Mutating a minibinder against a PadR-type transcription regulator

Target, a transcription regulator PadR N-terminal domain-containing protein: MLRRIILGFMGLHILYHASREPITGAFIMKELERHGYNVSPGTIYPLLRKMESSGLLKSRWEVRNGRKVRIYEITQEGLKLLEEGRKKVRELCNEILGEKK

Starting binder, 76 residues: HPRPLTEAEKRRLKRIIRQLAELIIFQAAFEVFLELNGSPGELSPEERARIEREYEEFKREVEREVERLNEEIDRN

Here is the predicted structure of the unmutated complex.
Amino acid sequence: MLRRIILGFMGLHILYHASREPITGAFIMKELERHGYNVSPGTIYPLLRKMESSGLLKSRWEVRNGRKVRIYEITQEGLKLLEEGRKKVRELCNEILGEKK
Amino acid sequence: HPRPLTEAEKRRLKRIIRQLAELIIFQAAFEVFLELNGSPGELSPEERARIEREYEEFKREVEREVERLNEEIDRN
Repeated sequence: MLRRIILGFMGLHILYHASREPITGAFIMKELERHGYNVSPGTIYPLLRKMESSGLLKSRWEVRNGRKVRIYEITQEGLKLLEEGRKKVRELCNEILGEKK
Repeated sequence: HPRPLTEAEKRRLKRIIRQLAELIIFQAAFEVFLELNGSPGELSPEERARIEREYEEFKREVEREVERLNEEIDRN
């Protein structure tokens, strides 16, 4: 079950970045690594595909530097799930860091 | 010998434990949702039921641990 929880946090991070701008797998691997996740292509690319198949992301091909890259964008269902996750994180942070407002 | 917790401190710790439990359950639920709905390879009905049972059992384990920790807090 621990791996499922970690993948859930990775998924929430992916939704966050996709809500701000279209993303690539390479971009999100780099960002998750910076945040301390242990990431590999064998973990990230299946996760992105599952998120797309589940309706949380959609993808398209784009040409960048003469090569085709897959671009992921958040869907309305993805935005709804992101906000649910944000609410729970915010509630916990408010308790741990003390009441602010 | 540490001092006893105040009632306010006990309530705050219980809120933190509940909120951590809810976040952990949410993240596990999110991954289970992706597994059940994100295939190109469809899971068998048996595999789906196993995943769902594992998740429900996990939720019950978390609730039991929350209850245990709340009781420990009340004793301090």

The site was mostly helical. It took in the target's N-terminal stretch (M1 to L15), a patch around K50 to L56, and the C-terminal helix from L81 onward, mixing hydrophobic residues and glycines with charged side chains such as R4, E91 and E95. The binder lay across it using mainly its first helix. All structures and outcomes here came from prediction, and none was measured.

1. E56->R/E72->R changed two glutamates on the binder's second helix, neither in steady contact with the target. The variant came out ahead in the prediction and became the running best. The arginines made no steady contact either, so the interface did not explain the gain.

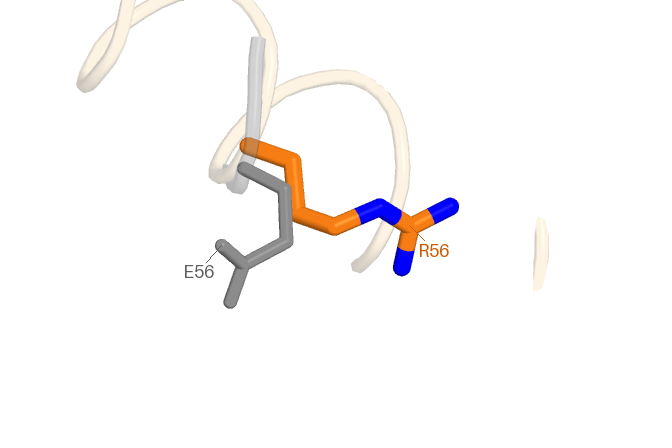
E56->R, with no target residue near enough to draw; close-ups show the old side chain in gray, the new one in orange and target residues in blue. Throughout, dashed lines are the polar contacts of just the one model drawn; some don't hold up in repeat predictions, and the text doesn't count them.

2. A28->V enlarged a first-helix alanine that rested against target M1. This was predicted to be helpful and was kept. The valine reached target R4 and I5, while binder V32 picked up R4 and binder Q27 and F58 lost touch with I5. The branched side chain probably filled space that alanine had left open.

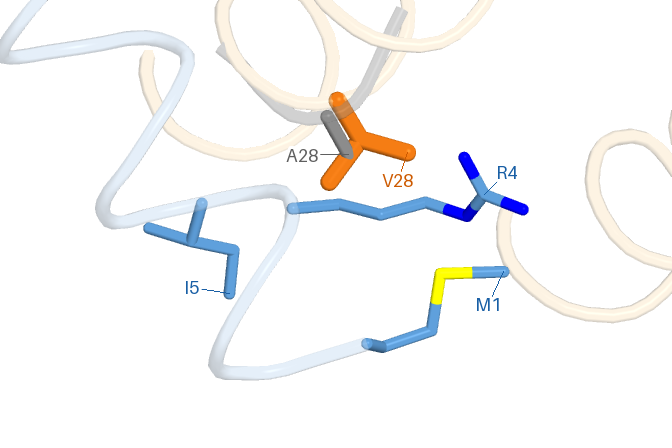
A28->V with target M1, R4 and I5.

3. In R12->E/Q19->E, the old arginine had hydrogen-bonded to the backbone of target E95 and I96, and the glutamine had lain against target E91, L92 and E95. Predicted binding was far weaker, and the binder could no longer be placed reliably. Both mutations put negative charge near an acidic stretch of the target, so repulsion was plausible, though their effects could not be separated.

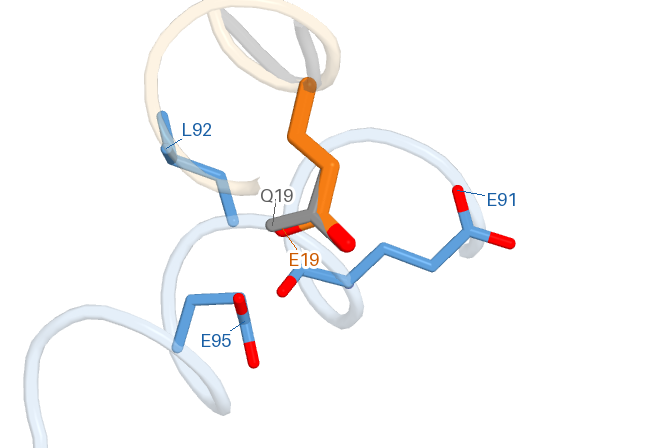
Q19->E with target E91, L92 and E95.

4. E31->W replaced a glutamate that touched target R4 and L7 and formed a salt bridge with R4. The variant was expected to be a weaker binder and was dropped. Tryptophan kept both neighbors and reached target L47, but the salt bridge went, binder V28 and V32 lost R4, and binder F30 lost L15. Despite some new contacts elsewhere, the bulky ring may have disturbed the fit around it.

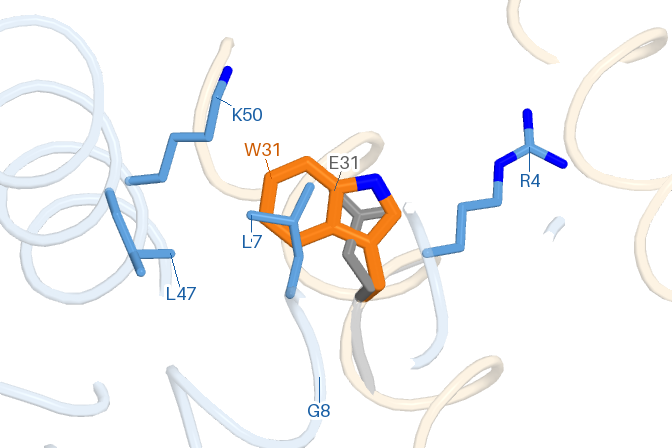
E31->W with target R4, L7, G8, L47 and K50.

5. L23->V shortened a leucine that sat against target F9 and V89. The change was predicted to be harmless but no real gain, so the running best kept leucine. Valine held both contacts and also met target K88 and L92, suggesting that this hydrophobic spot allowed some variation in shape.

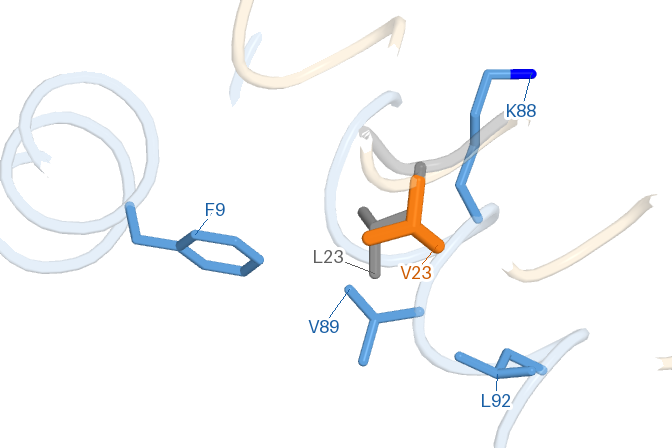
L23->V with target F9, K88, V89 and L92.

6. Q19->E/F30->M changed the glutamine beside target E91, L92 and E95, along with a phenylalanine that covered target G8, G11, L15, L56 and L81. It came out far behind in the prediction. E19 kept the same neighbors but brought like charge close to E95, and M30 gained target L12 while losing L15 and L56. Glycines leave a shallow hollow on a helix that a flat ring can cover well, so poorer filling, repulsion or both could have been responsible.

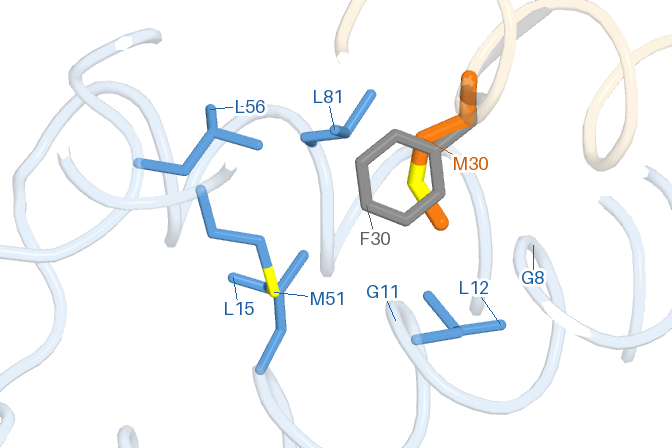
F30->M with target G8, G11, L12, L15, M51, L56 and L81.

7. L23->Q/E35->L replaced the leucine against target F9 and V89 and a glutamate salt-bridged to target R4. The pair was predicted to be very harmful, leaving no trustworthy model of the complex. A polar amide on a hydrophobic patch and a lost charge pair were both reasonable suspects.

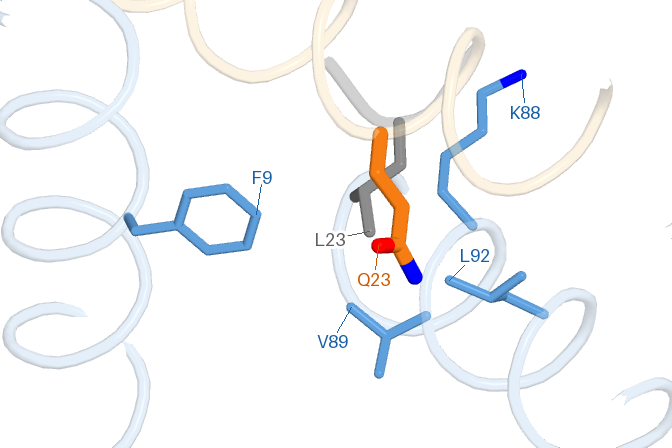
L23->Q laid onto the earlier design's pose, with target F9, K88, V89 and L92.

8. L34->S altered a leucine near the end of the first helix, where it leaned on target K50 and M51. This variant was predicted to bind far worse, and its position on the target became uncertain. As a single mutation, it showed that L34 mattered in the model. Serine was probably too small and polar to cover the methionine and the aliphatic part of the lysine.

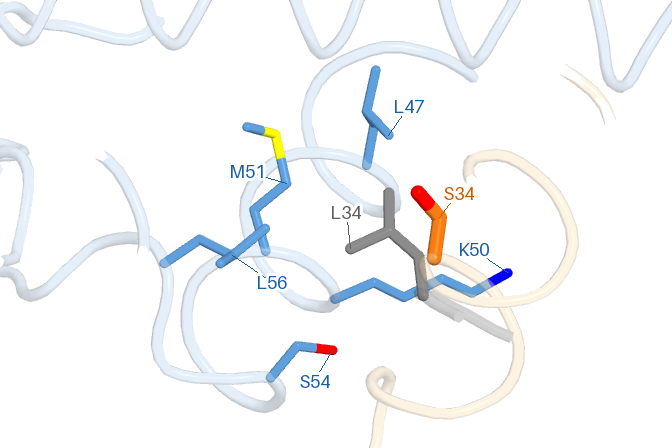
L34->S laid onto the earlier design's pose, with target L47, K50, M51, S54 and L56.

9. Q19->L/L34->Q swapped residue types between the position facing target E91, L92 and E95 and the one facing target K50 and M51. Predicted binding was much weaker, with no dependable placement. Given the serine result, losing L34 could have been enough, so the variant said little about leucine at 19.

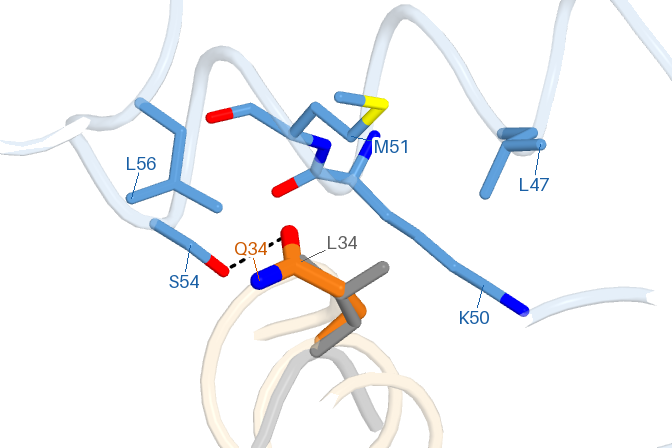
L34->Q with target L47, K50, M51, S54 and L56.

10. I16->N/I24->M changed two first-helix isoleucines, which touched target E95 and I5, respectively. The result was expected to be a much weaker binder, and the model did not settle on a convincing complex. Asparagine is polar and a poor helix former, and methionine is more flexible than isoleucine, but neither mutation was tested alone.

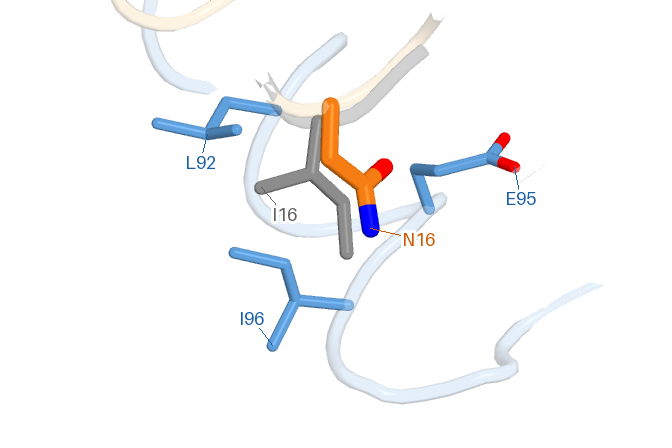
I16->N with target L92, E95 and I96.

11. L23->D/E31->W replaced the leucine on target F9 and V89 and the glutamate on target R4 and L7. It fell far behind in the prediction, with no reliable binding geometry. Tryptophan alone had done less damage, so the aspartate probably added to the loss, as burying a charge against hydrophobic residues is costly.

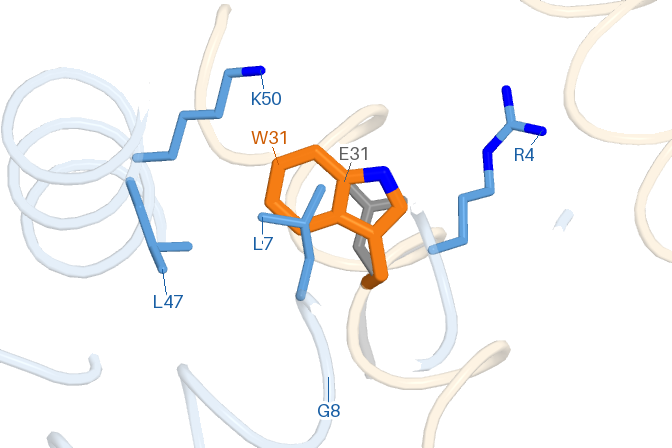
E31->W with target R4, L7, G8, L47 and K50.

12. Q27->A trimmed a glutamine that lay over target G8 and F9 and hydrogen-bonded to the F9 backbone. Predicted binding was stronger, and this became the running best. Alanine touched target I5, G8 and F9, while binder V28 gained M1 and binder L20 lost L92. A small side chain may have let the helices sit more snugly at G8, outweighing the lost hydrogen bond.

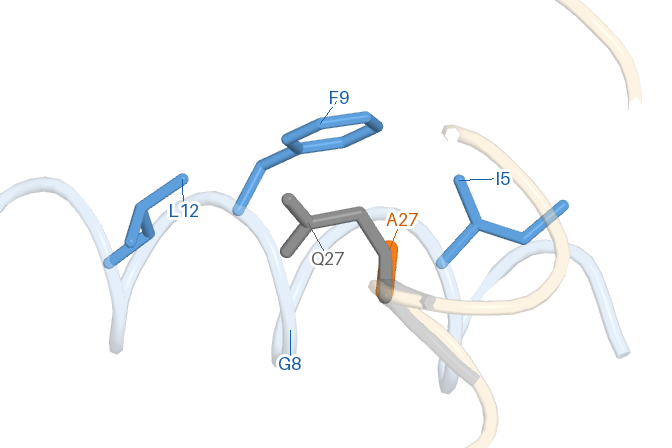
Q27->A with target I5, G8, F9 and L12.

13. N37->H changed an asparagine at the end of the first helix that only grazed target S53 and S54. The prediction was essentially unchanged, and the mutation was not kept. Histidine brushed the same serines just as lightly, as might be expected at the rim of an interface.

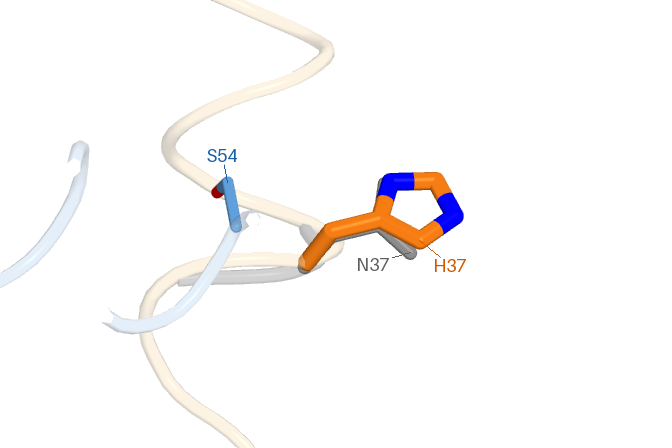
N37->H with target S54.

14. E54->Q neutralized a glutamate on the binder's second helix that formed a salt bridge with target R4 in the running best. This was predicted to be harmless, without improving anything, so the glutamate stayed. Glutamine made only glancing contact with target M1 and R4. The bridge was apparently dispensable, perhaps because binder E31 and E35 also paired with R4.

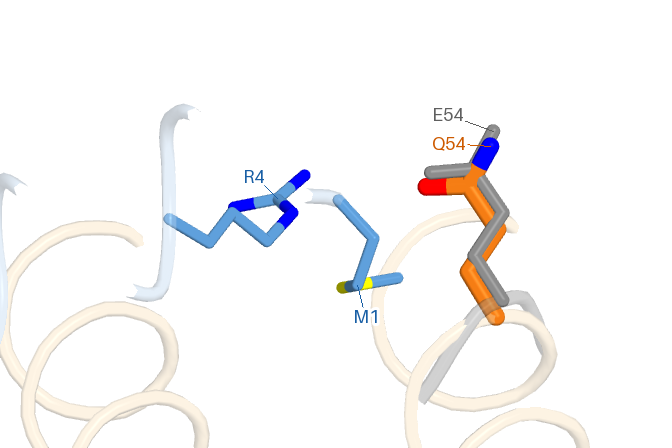
E54->Q with target M1 and R4.

15. F26->R/L34->F replaced a phenylalanine set among target L12, L81, E84, G85 and K88, plus the leucine on target K50 and M51. The variant was predicted to bind much worse and could not be docked with confidence. Arginine would have brought charge into a largely nonpolar hollow near K88, and phenylalanine may have been too bulky at 34. Either could have caused the drop.

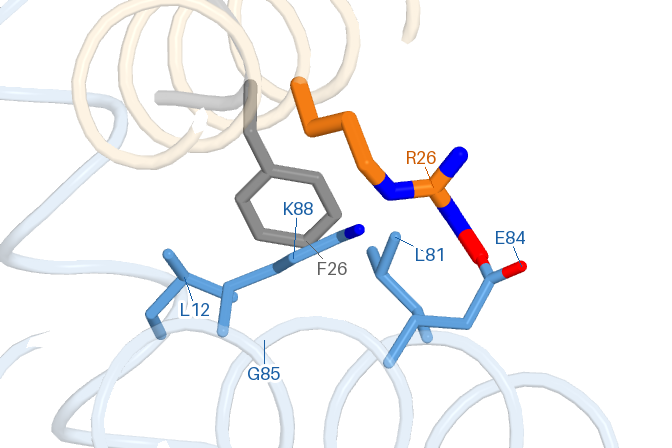
F26->R with target L12, L81, E84, G85 and K88.

16. R15->Q/L23->Q changed an arginine that lay along target E95 and salt-bridged to it, together with the leucine on target F9 and V89. The prediction put it far behind the running best. Q15 scarcely reached E95, and binder F30 lost target L15. Q23 hydrogen-bonded to the backbone of target K88 and touched K88, V89 and L92, but left F9. The new hydrogen bond seemingly could not make up for the lost salt bridge and hydrophobic contacts.

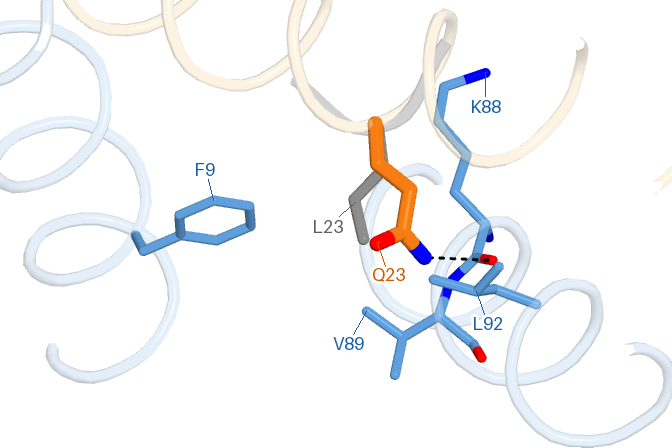
L23->Q with target F9, K88, V89 and L92.

17. Q19->L/E31->V replaced the glutamine against target E91, L92 and E95 and the glutamate that touched target L7 and salt-bridged to R4. The variant was predicted to bind better and was kept. Both new residues held the same neighbors, though without the salt bridge; binder L20 regained L92 and binder V32 lost R4. Leucine plausibly suited L92, and valine may have covered L7 without tryptophan's bulk, but the credit could not be divided. The result also suggested that the loss in variant 9 came from L34->Q.

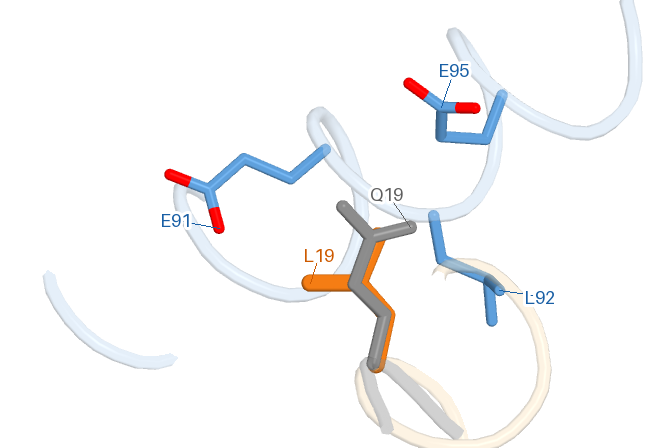
Q19->L with target E91, L92 and E95.

Variant 17 was the best design overall, carrying Q19->L/Q27->A/A28->V/E31->V/E56->R/E72->R. It was predicted to bind far better than the starting design, with a confidently modelled interface.

Final binder: HPRPLTEAEKRRLKRIIRLLAELIIFAVAFVVFLELNGSPGELSPEERARIEREYREFKREVEREVERLNERIDRN

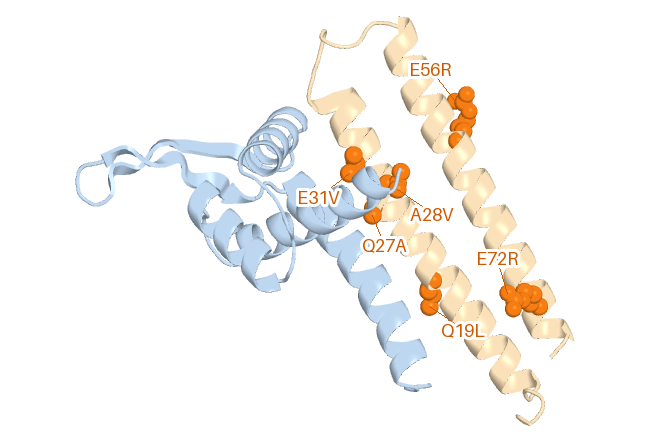
The final complex, with the target in pale blue, the binder in pale orange and side chains that differ from the start as orange spheres.

Overall, the predictions favored one long helix with a closely fitted hydrophobic face. The clearest single-mutation evidence was for leucine at binder 34 against target K50 and M51, alanine at 27 over target G8 and F9, and valine at 28 beside target M1, R4 and I5. Position 23 took leucine or valine against target F9 and V89. Binder F26 and F30 covered the glycine-lined surface around target G85, G8 and G11, and they looked worth keeping, as did I16 and I24, although all four were changed only in pairs. Leucine at 19 and valine at 31 were favored together.

Around that face, the best model kept binder R12 and R15 at target E95, and binder E35 and E54 at target R4, though the bridge from E54 was dispensable and binder 37 tolerated a change. The predictions argued against tryptophan at 31 and serine at 34. On the evidence of paired mutations, they also disfavored other replacements for L34, polar or charged side chains at 23, and added acids near target E91 and E95.